A binder for this site on nitrogen regulatory protein P-II has to cover a largely hydrophobic sheet face while also satisfying the polar backbone along a strand edge, beside a loop that carries both positive and negative charge. All structures and outcomes described here are model predictions, and none comes from an experiment.

Target sequence: MEQIVCVVAVVERGKADKIVDKAKAAGAKGATIFYGRGTGESEIKKFLNIHIESSKEIILVLCERDNYRPILNAIVDAGRLKEPGTGIVFTLPIIDLIGLHHREEFDLPQE

Starting minibinder: MSAEEKLARLIGAAVDFAGQLADALDEAKSLKELREMLEEIAANFLSYLKKELGIEVAEIYIYNADPEIQKIFNEVMKKKLEEYRKQ

In silico complex, binder last:
């Protein structure tokens, strides 16, 4: 049973590619960018009837719990998310899909 | 529901939640309006997770660099998680 953390960042249009490059350099095995729609992943969105109307880009990265912090830090740094007005980042622990999972707090990048 | 389908629906819900947060930040004309929008967004998200996926979330931390927006995020999520924990 693997513990996964889903890191989700919302950034301005045109900025996601560089941020994804930095996330991969920090250890992310893969990242998916969502903006507007029209990818193979769109079948999932049609199944859930999801519509994104923002001009922002959404980066979603699935990380192992033991290694997500370097990836999170890379996203925050590359997106300059510590500066006001640049975007949002949150994490969603996906500990497993067979039971309950709990997170009390995630440490955001301190350095 | 299979583990793969549950994961796919969770990912879709997370992306939708992220988009709604971004839209609220762009569209709200006051901090009061932003709070009202975020309360509805969080309620819908947590309700979906619980009702459709059987997932109860103990904590969600949403980071935004603007201190006033961050305070609203913290207050709204704390309130909504407490409300949905009691259902």

The binder's first helix lies across target F34, I58, L60, I88, F90 and I94, and its strand pairs with the target's at V89. Each design mutates the incumbent, the best binder so far, and is judged against it.

## Design 1: L10→A

Binder L10, in the first helix, rests against target I94. Shortening it to alanine is predicted to be neutral, and the incumbent stays. A10 has no lasting contact, but binder V57 and I60 pick up target L92 and F90, which may offset the loss.

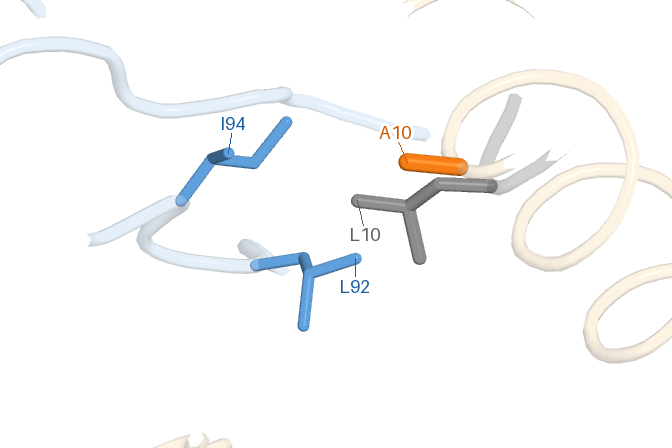
L10→A near target L92 and I94, with the old side chain gray, the new one orange and target residues blue. In every panel, a dashed line is a polar contact in that particular model; the text follows the consensus of the predictions, so the two can differ.

## Design 2: D26→W

Farther along that helix, D26 grazes target K56. Tryptophan here is predicted to diminish binding. It finds no stable partner, so the mutation probably trades a weak charge attraction for an exposed ring.

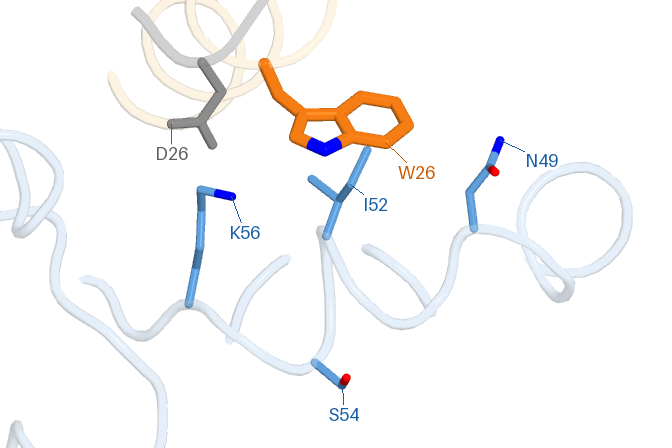
D26→W with target N49, I52, S54 and K56.

## Design 3: L21→W

L21, also in the first helix, makes marginal contact with target I88. The tryptophan variant is less likely to bind, by the model, and cannot be placed reliably on the target. Crowding is plausible, but there are no contacts to confirm it.

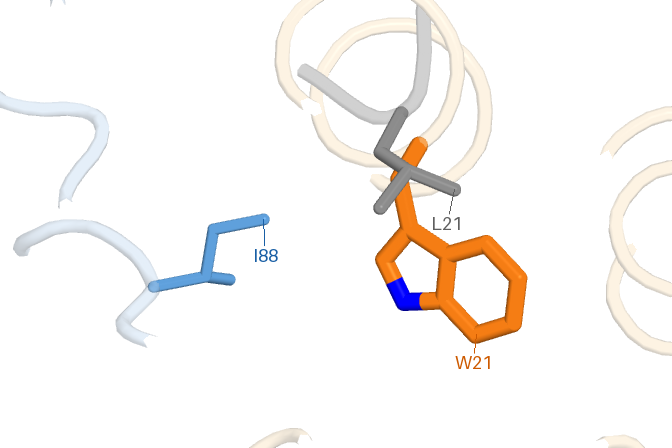
L21→W beside target I88.

## Design 4: N64→Y

N64, in the loop after the binder's strand, hydrogen-bonds to the backbone of target G87. Tyrosine is predicted to boost binding, and this design becomes the incumbent. Y64 lies against target G87 and I88, while binder L7 gains target F106 and binder V57 gains target L92. The surface buried by the ring appears to outweigh the lost hydrogen bond.

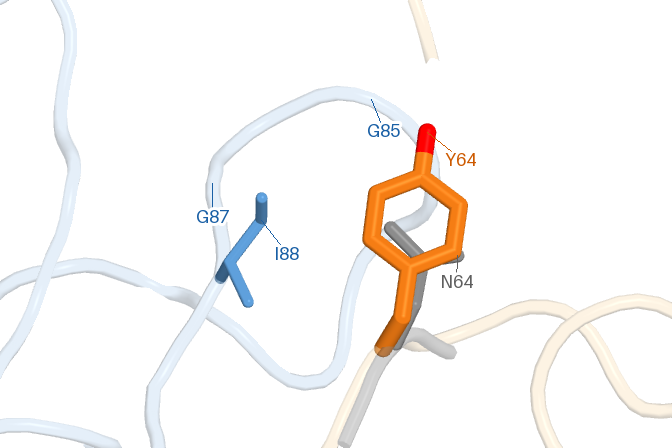
N64→Y with target G85, G87 and I88.

## Design 5: Y61→L

Binder strand residue Y61 pairs backbone to backbone with target T91. Leucine is predicted to be deleterious. The hydrogen bond survives, although binder V15 loses target F34. Leucine's weaker preference for strands may contribute, since the local contacts offer no explanation.

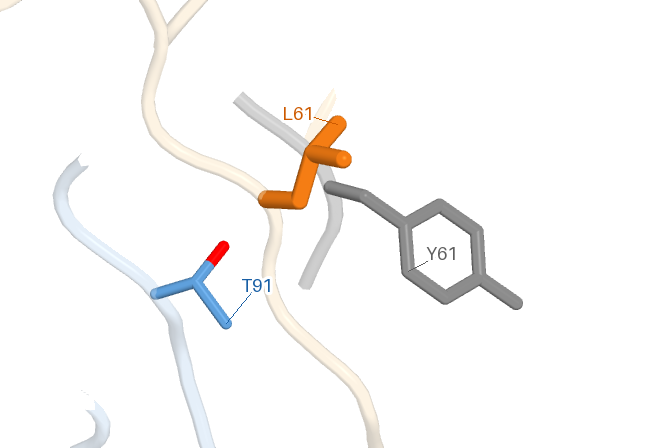
Y61→L opposite target T91.

## Design 6: A65→R

Binder loop residue A65 nestles against target K82, E83 and P84. Arginine is predicted to diminish binding sharply. R65 contacts target E83, P84 and G85 but leaves K82, suggesting that a long side chain fits poorly even with a glutamate nearby.

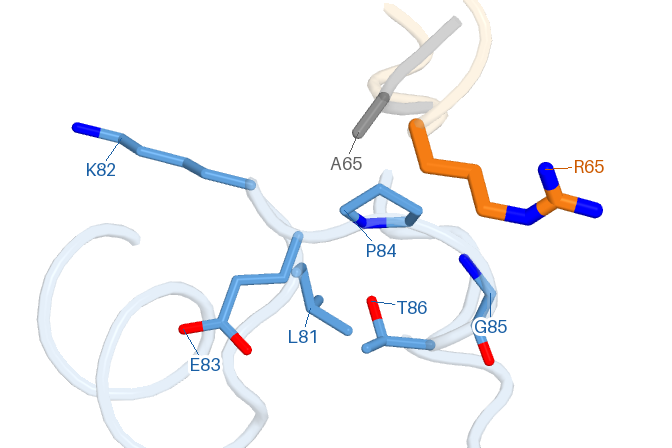
A65→R along the target loop from L81 to T86.

## Design 7: L7→I and D16→E

In the first helix, L7 contacts target L62 and F106, while D16 has no regular partner. Together the mutations are predicted to be neutral, and neither is kept. I7 only brushes target L62 and E16 remains unengaged, so the fuller leucine contact seems dispensable in this setting.

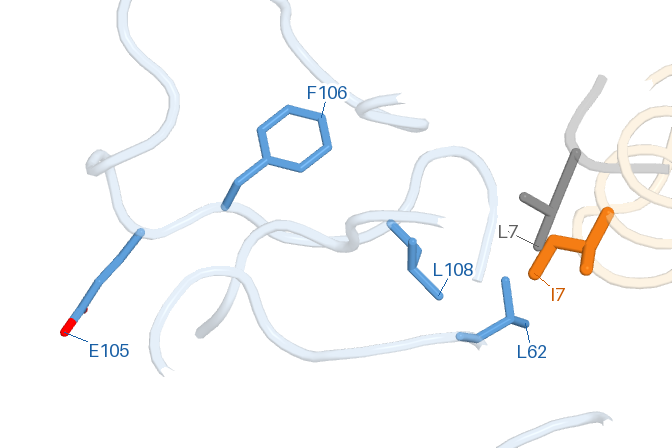
L7→I with target L62, E105, F106 and L108.

## Design 8: A65→D

Aspartate replaces the binder alanine that meets target K82, E83 and P84. By the model, this design is far less likely to bind. No dependable bound structure emerges. Repulsion from target E83 is possible, but added size and charge would account for the arginine result too.

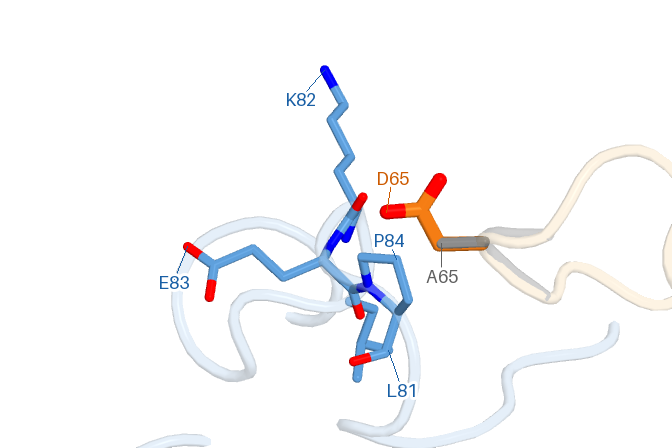
A65→D laid onto the incumbent's pose, near target L81, K82, E83 and P84.

## Design 9: A58→G

A58, in the loop leading into the binder's strand, touches target I95. Removing its methyl group is predicted to be beneficial, and G58 joins Y64 in the incumbent. The I95 contact gives way to a backbone hydrogen bond with target P93. Glycine's flexibility probably lets the loop extend the pairing along the target's edge.

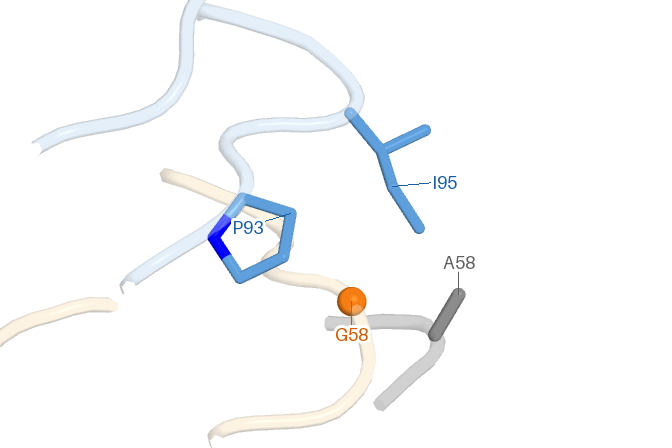
A58→G with target P93 and I95.

## Design 10: K6→R

Early in the first helix, K6 lightly touches target I98. Arginine leaves predicted binding about the same and is not adopted. R6 leans on target L97 instead, apparently an even exchange of peripheral contacts.

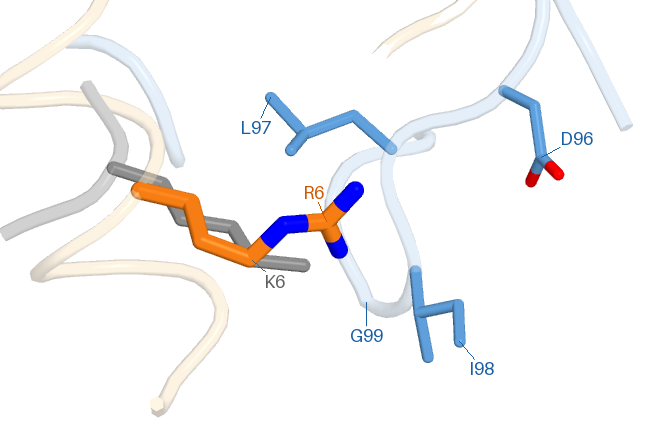
K6→R near target D96, L97, I98 and G99.

## Design 11: A22→V and A65→L

Binder A22, in the first helix, skims target V10 and I88, and A65 sits against target K82 and E83. The pair is predicted to be strongly deleterious. V22 settles onto target V10 and L65 adds P84, but binder A18, Y63 and Y64 lose target I58, K82 and G87, respectively. Extra bulk may be levering the surfaces apart. Earlier designs cast suspicion on position 65, though neither mutation is tested alone.

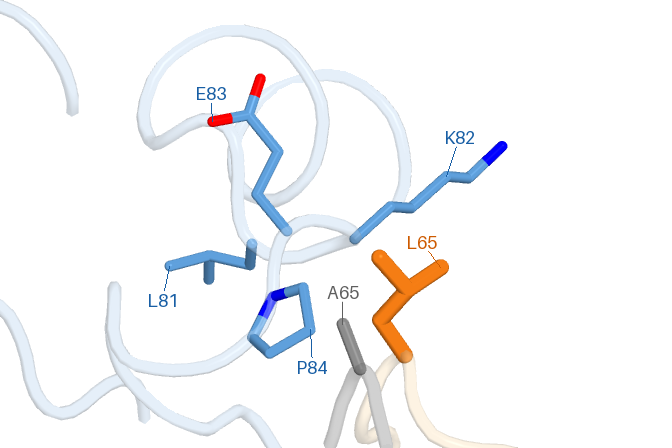
A65→L with target L81, K82, E83 and P84.

## Design 12: K6→W and F45→Y

Binder K6 just reaches target I98, while F45, in the second helix, contacts target L92. The model makes this double mutant much less likely to bind, and its position on the target is uncertain. A buried hydroxyl at 45 or a bulky ring at 6 could be responsible, and the two cannot be separated.

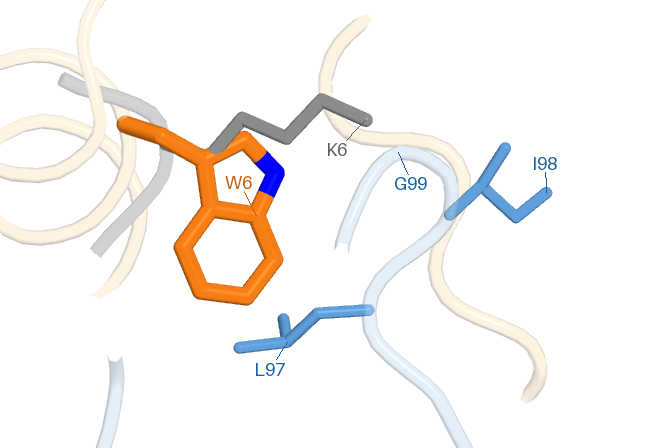
K6→W laid onto the incumbent's pose, near target L97, I98 and G99.

## Design 13: A14→Y

A14 points from the first helix toward the sheet, loosely touching target V8, L60, F90 and L92. Tyrosine is predicted to diminish binding greatly. It meets target C6 and L92 and hydrogen-bonds to the P93 backbone, and binder Y64 gains target G85. However, binder F45 loses target L92, and binder I55 loses target I94 and L97. The ring seems to displace its neighbors.

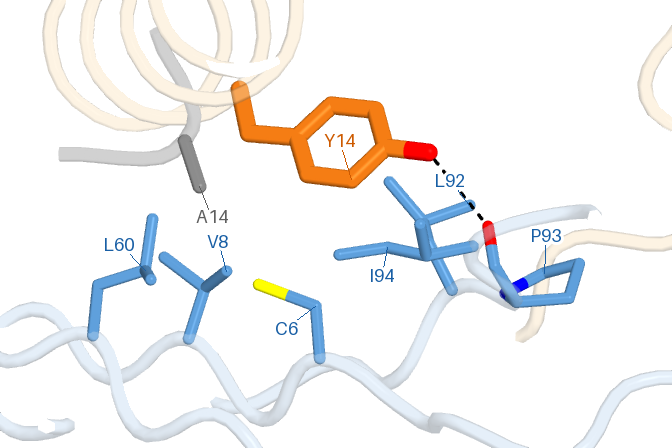
A14→Y among target C6, V8, L60, L92, P93 and I94.

## Design 14: A65→K

Lysine takes the place of binder A65, next to target K82 and E83. The predicted effect is severely deleterious. K65 makes only glancing contact with target L81, K82 and E83, and binder Y63 shifts from target K82 to V76. Limited room is the simplest explanation shared by the basic, acidic and hydrophobic replacements.

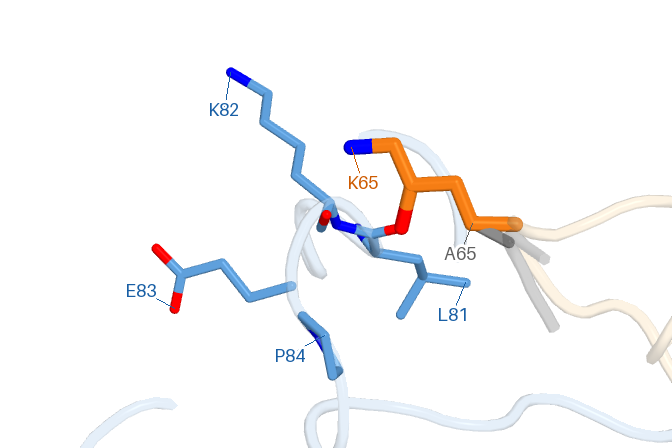
A65→K beside target L81, K82, E83 and P84.

## Design 15: A14→I and A42→I

Binder A14 has only faint contact with target V8, L60, F90 and L92, and A42, in the second helix, has none that persists. The combination is predicted to boost binding, and both mutations enter the incumbent. I14 fits closely against those sheet residues and target C6, while I42 stays off the interface. Binder L10, I11 and Y63 lose target I94, L60 and L81, respectively. Isoleucine plausibly fills a hollow too small for tyrosine, but I42 may also help within the binder, so the credit belongs to the pair.

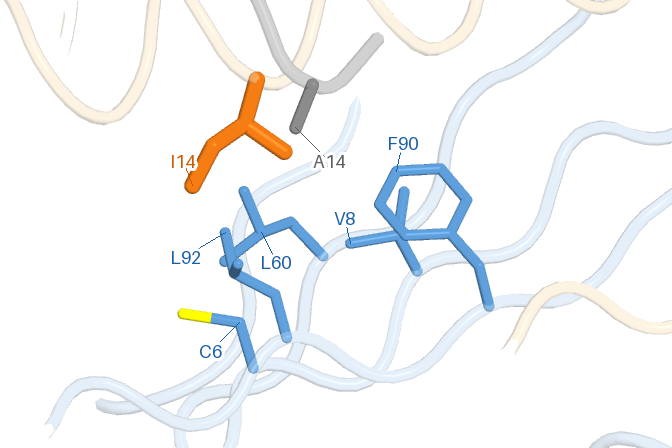
A14→I among target C6, V8, L60, F90 and L92.

## Design 16: V15→L

In the first helix, V15 grazes target I58. Leucine is predicted to be neutral, leaving the incumbent in place. L15 engages target Y35, G36, I58 and L60. Losses elsewhere may cancel this: binder E4 and I14 leave target F106 and V8, and binder E56 drops its backbone hydrogen bond to target D96.

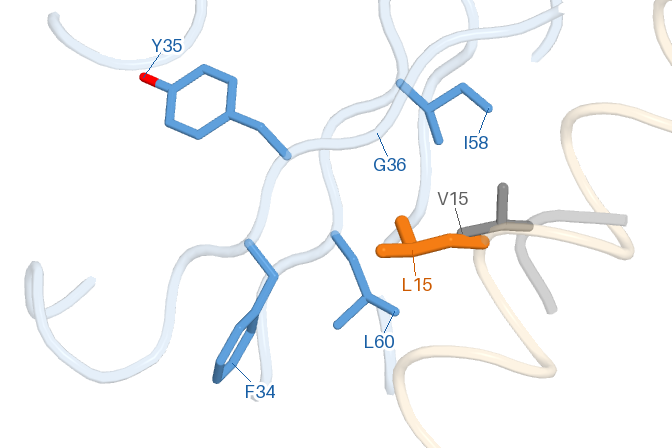
V15→L with target F34, Y35, G36, I58 and L60.

## Design 17: V15→Y

Tyrosine replaces the same binder valine at the fringe of target I58. By the model, binding is about as likely as before, and valine stays. Y15 hydrogen-bonds to the backbone of target F34, Y35, G36 and I58 and lies against F34, Y35, I50, I58 and L60. Binder K6 gains target L97, but binder E56 again loses its bond to target D96. A larger residue here may gain locally at the expense of edge pairing.

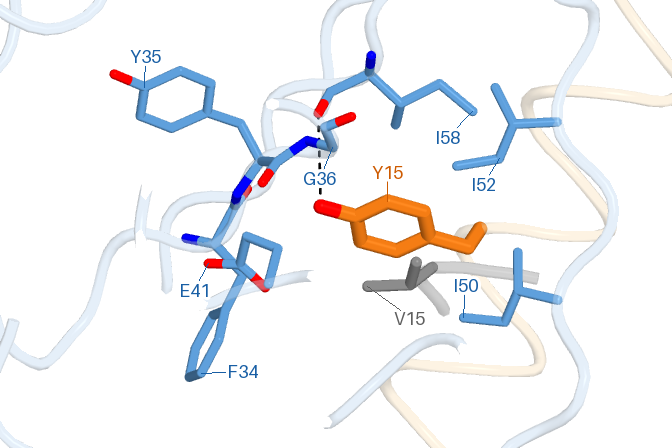
V15→Y with target F34, Y35, G36, E41, I50, I52 and I58.

## The resulting binder

The best overall is design 15, which carries A14→I, A42→I, A58→G and N64→Y. By the model, it is far more likely to bind than the start, and its interface is predicted with confidence.

Final sequence: MSAEEKLARLIGAIVDFAGQLADALDEAKSLKELREMLEEIIANFLSYLKKELGIEVGEIYIYYADPEIQKIFNEVMKKKLEEYRKQ

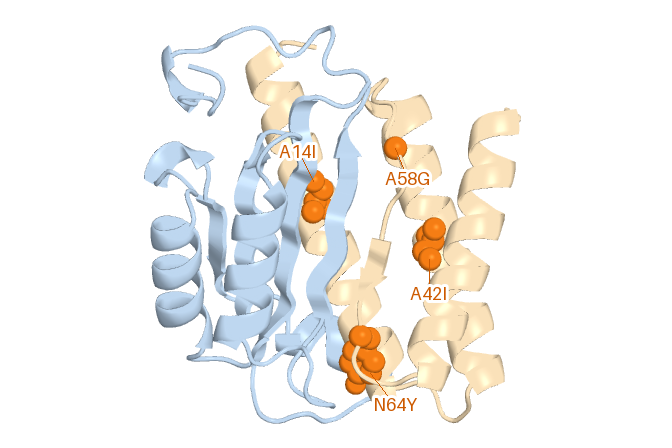
The whole final complex, with the target pale blue, the binder pale orange and side chains that differ from the start as orange spheres.

## What this target wants

The predictions favor a hydrophobic helix face matched in size to the sheet. Binder I14 covers target C6, V8, L60, F90 and L92. Around it, binder F17, A18 and L21 converge on target F90, while binder I11, L25 and F45 cover target F34, I88 and L92. A medium aliphatic residue appears to suit position 14, at least alongside I42.

Along the edge, they favor backbone pairing from binder E56, G58, Y61 and Y63, with glycine at 58 and tyrosine over leucine at 61. The following loop does best with an aromatic ring at 64, against target G87 and I88, and a small alanine at 65, against target K82, E83 and P84.

The predictions argue against enlarging or charging binder position 65, against tyrosine at 14 or tryptophan at 21 or 26, and against combining K6→W with F45→Y. Extra contacts from positions 6 and 15 bring no predicted benefit, so any added contact should be weighed against what the rest of the interface gives up.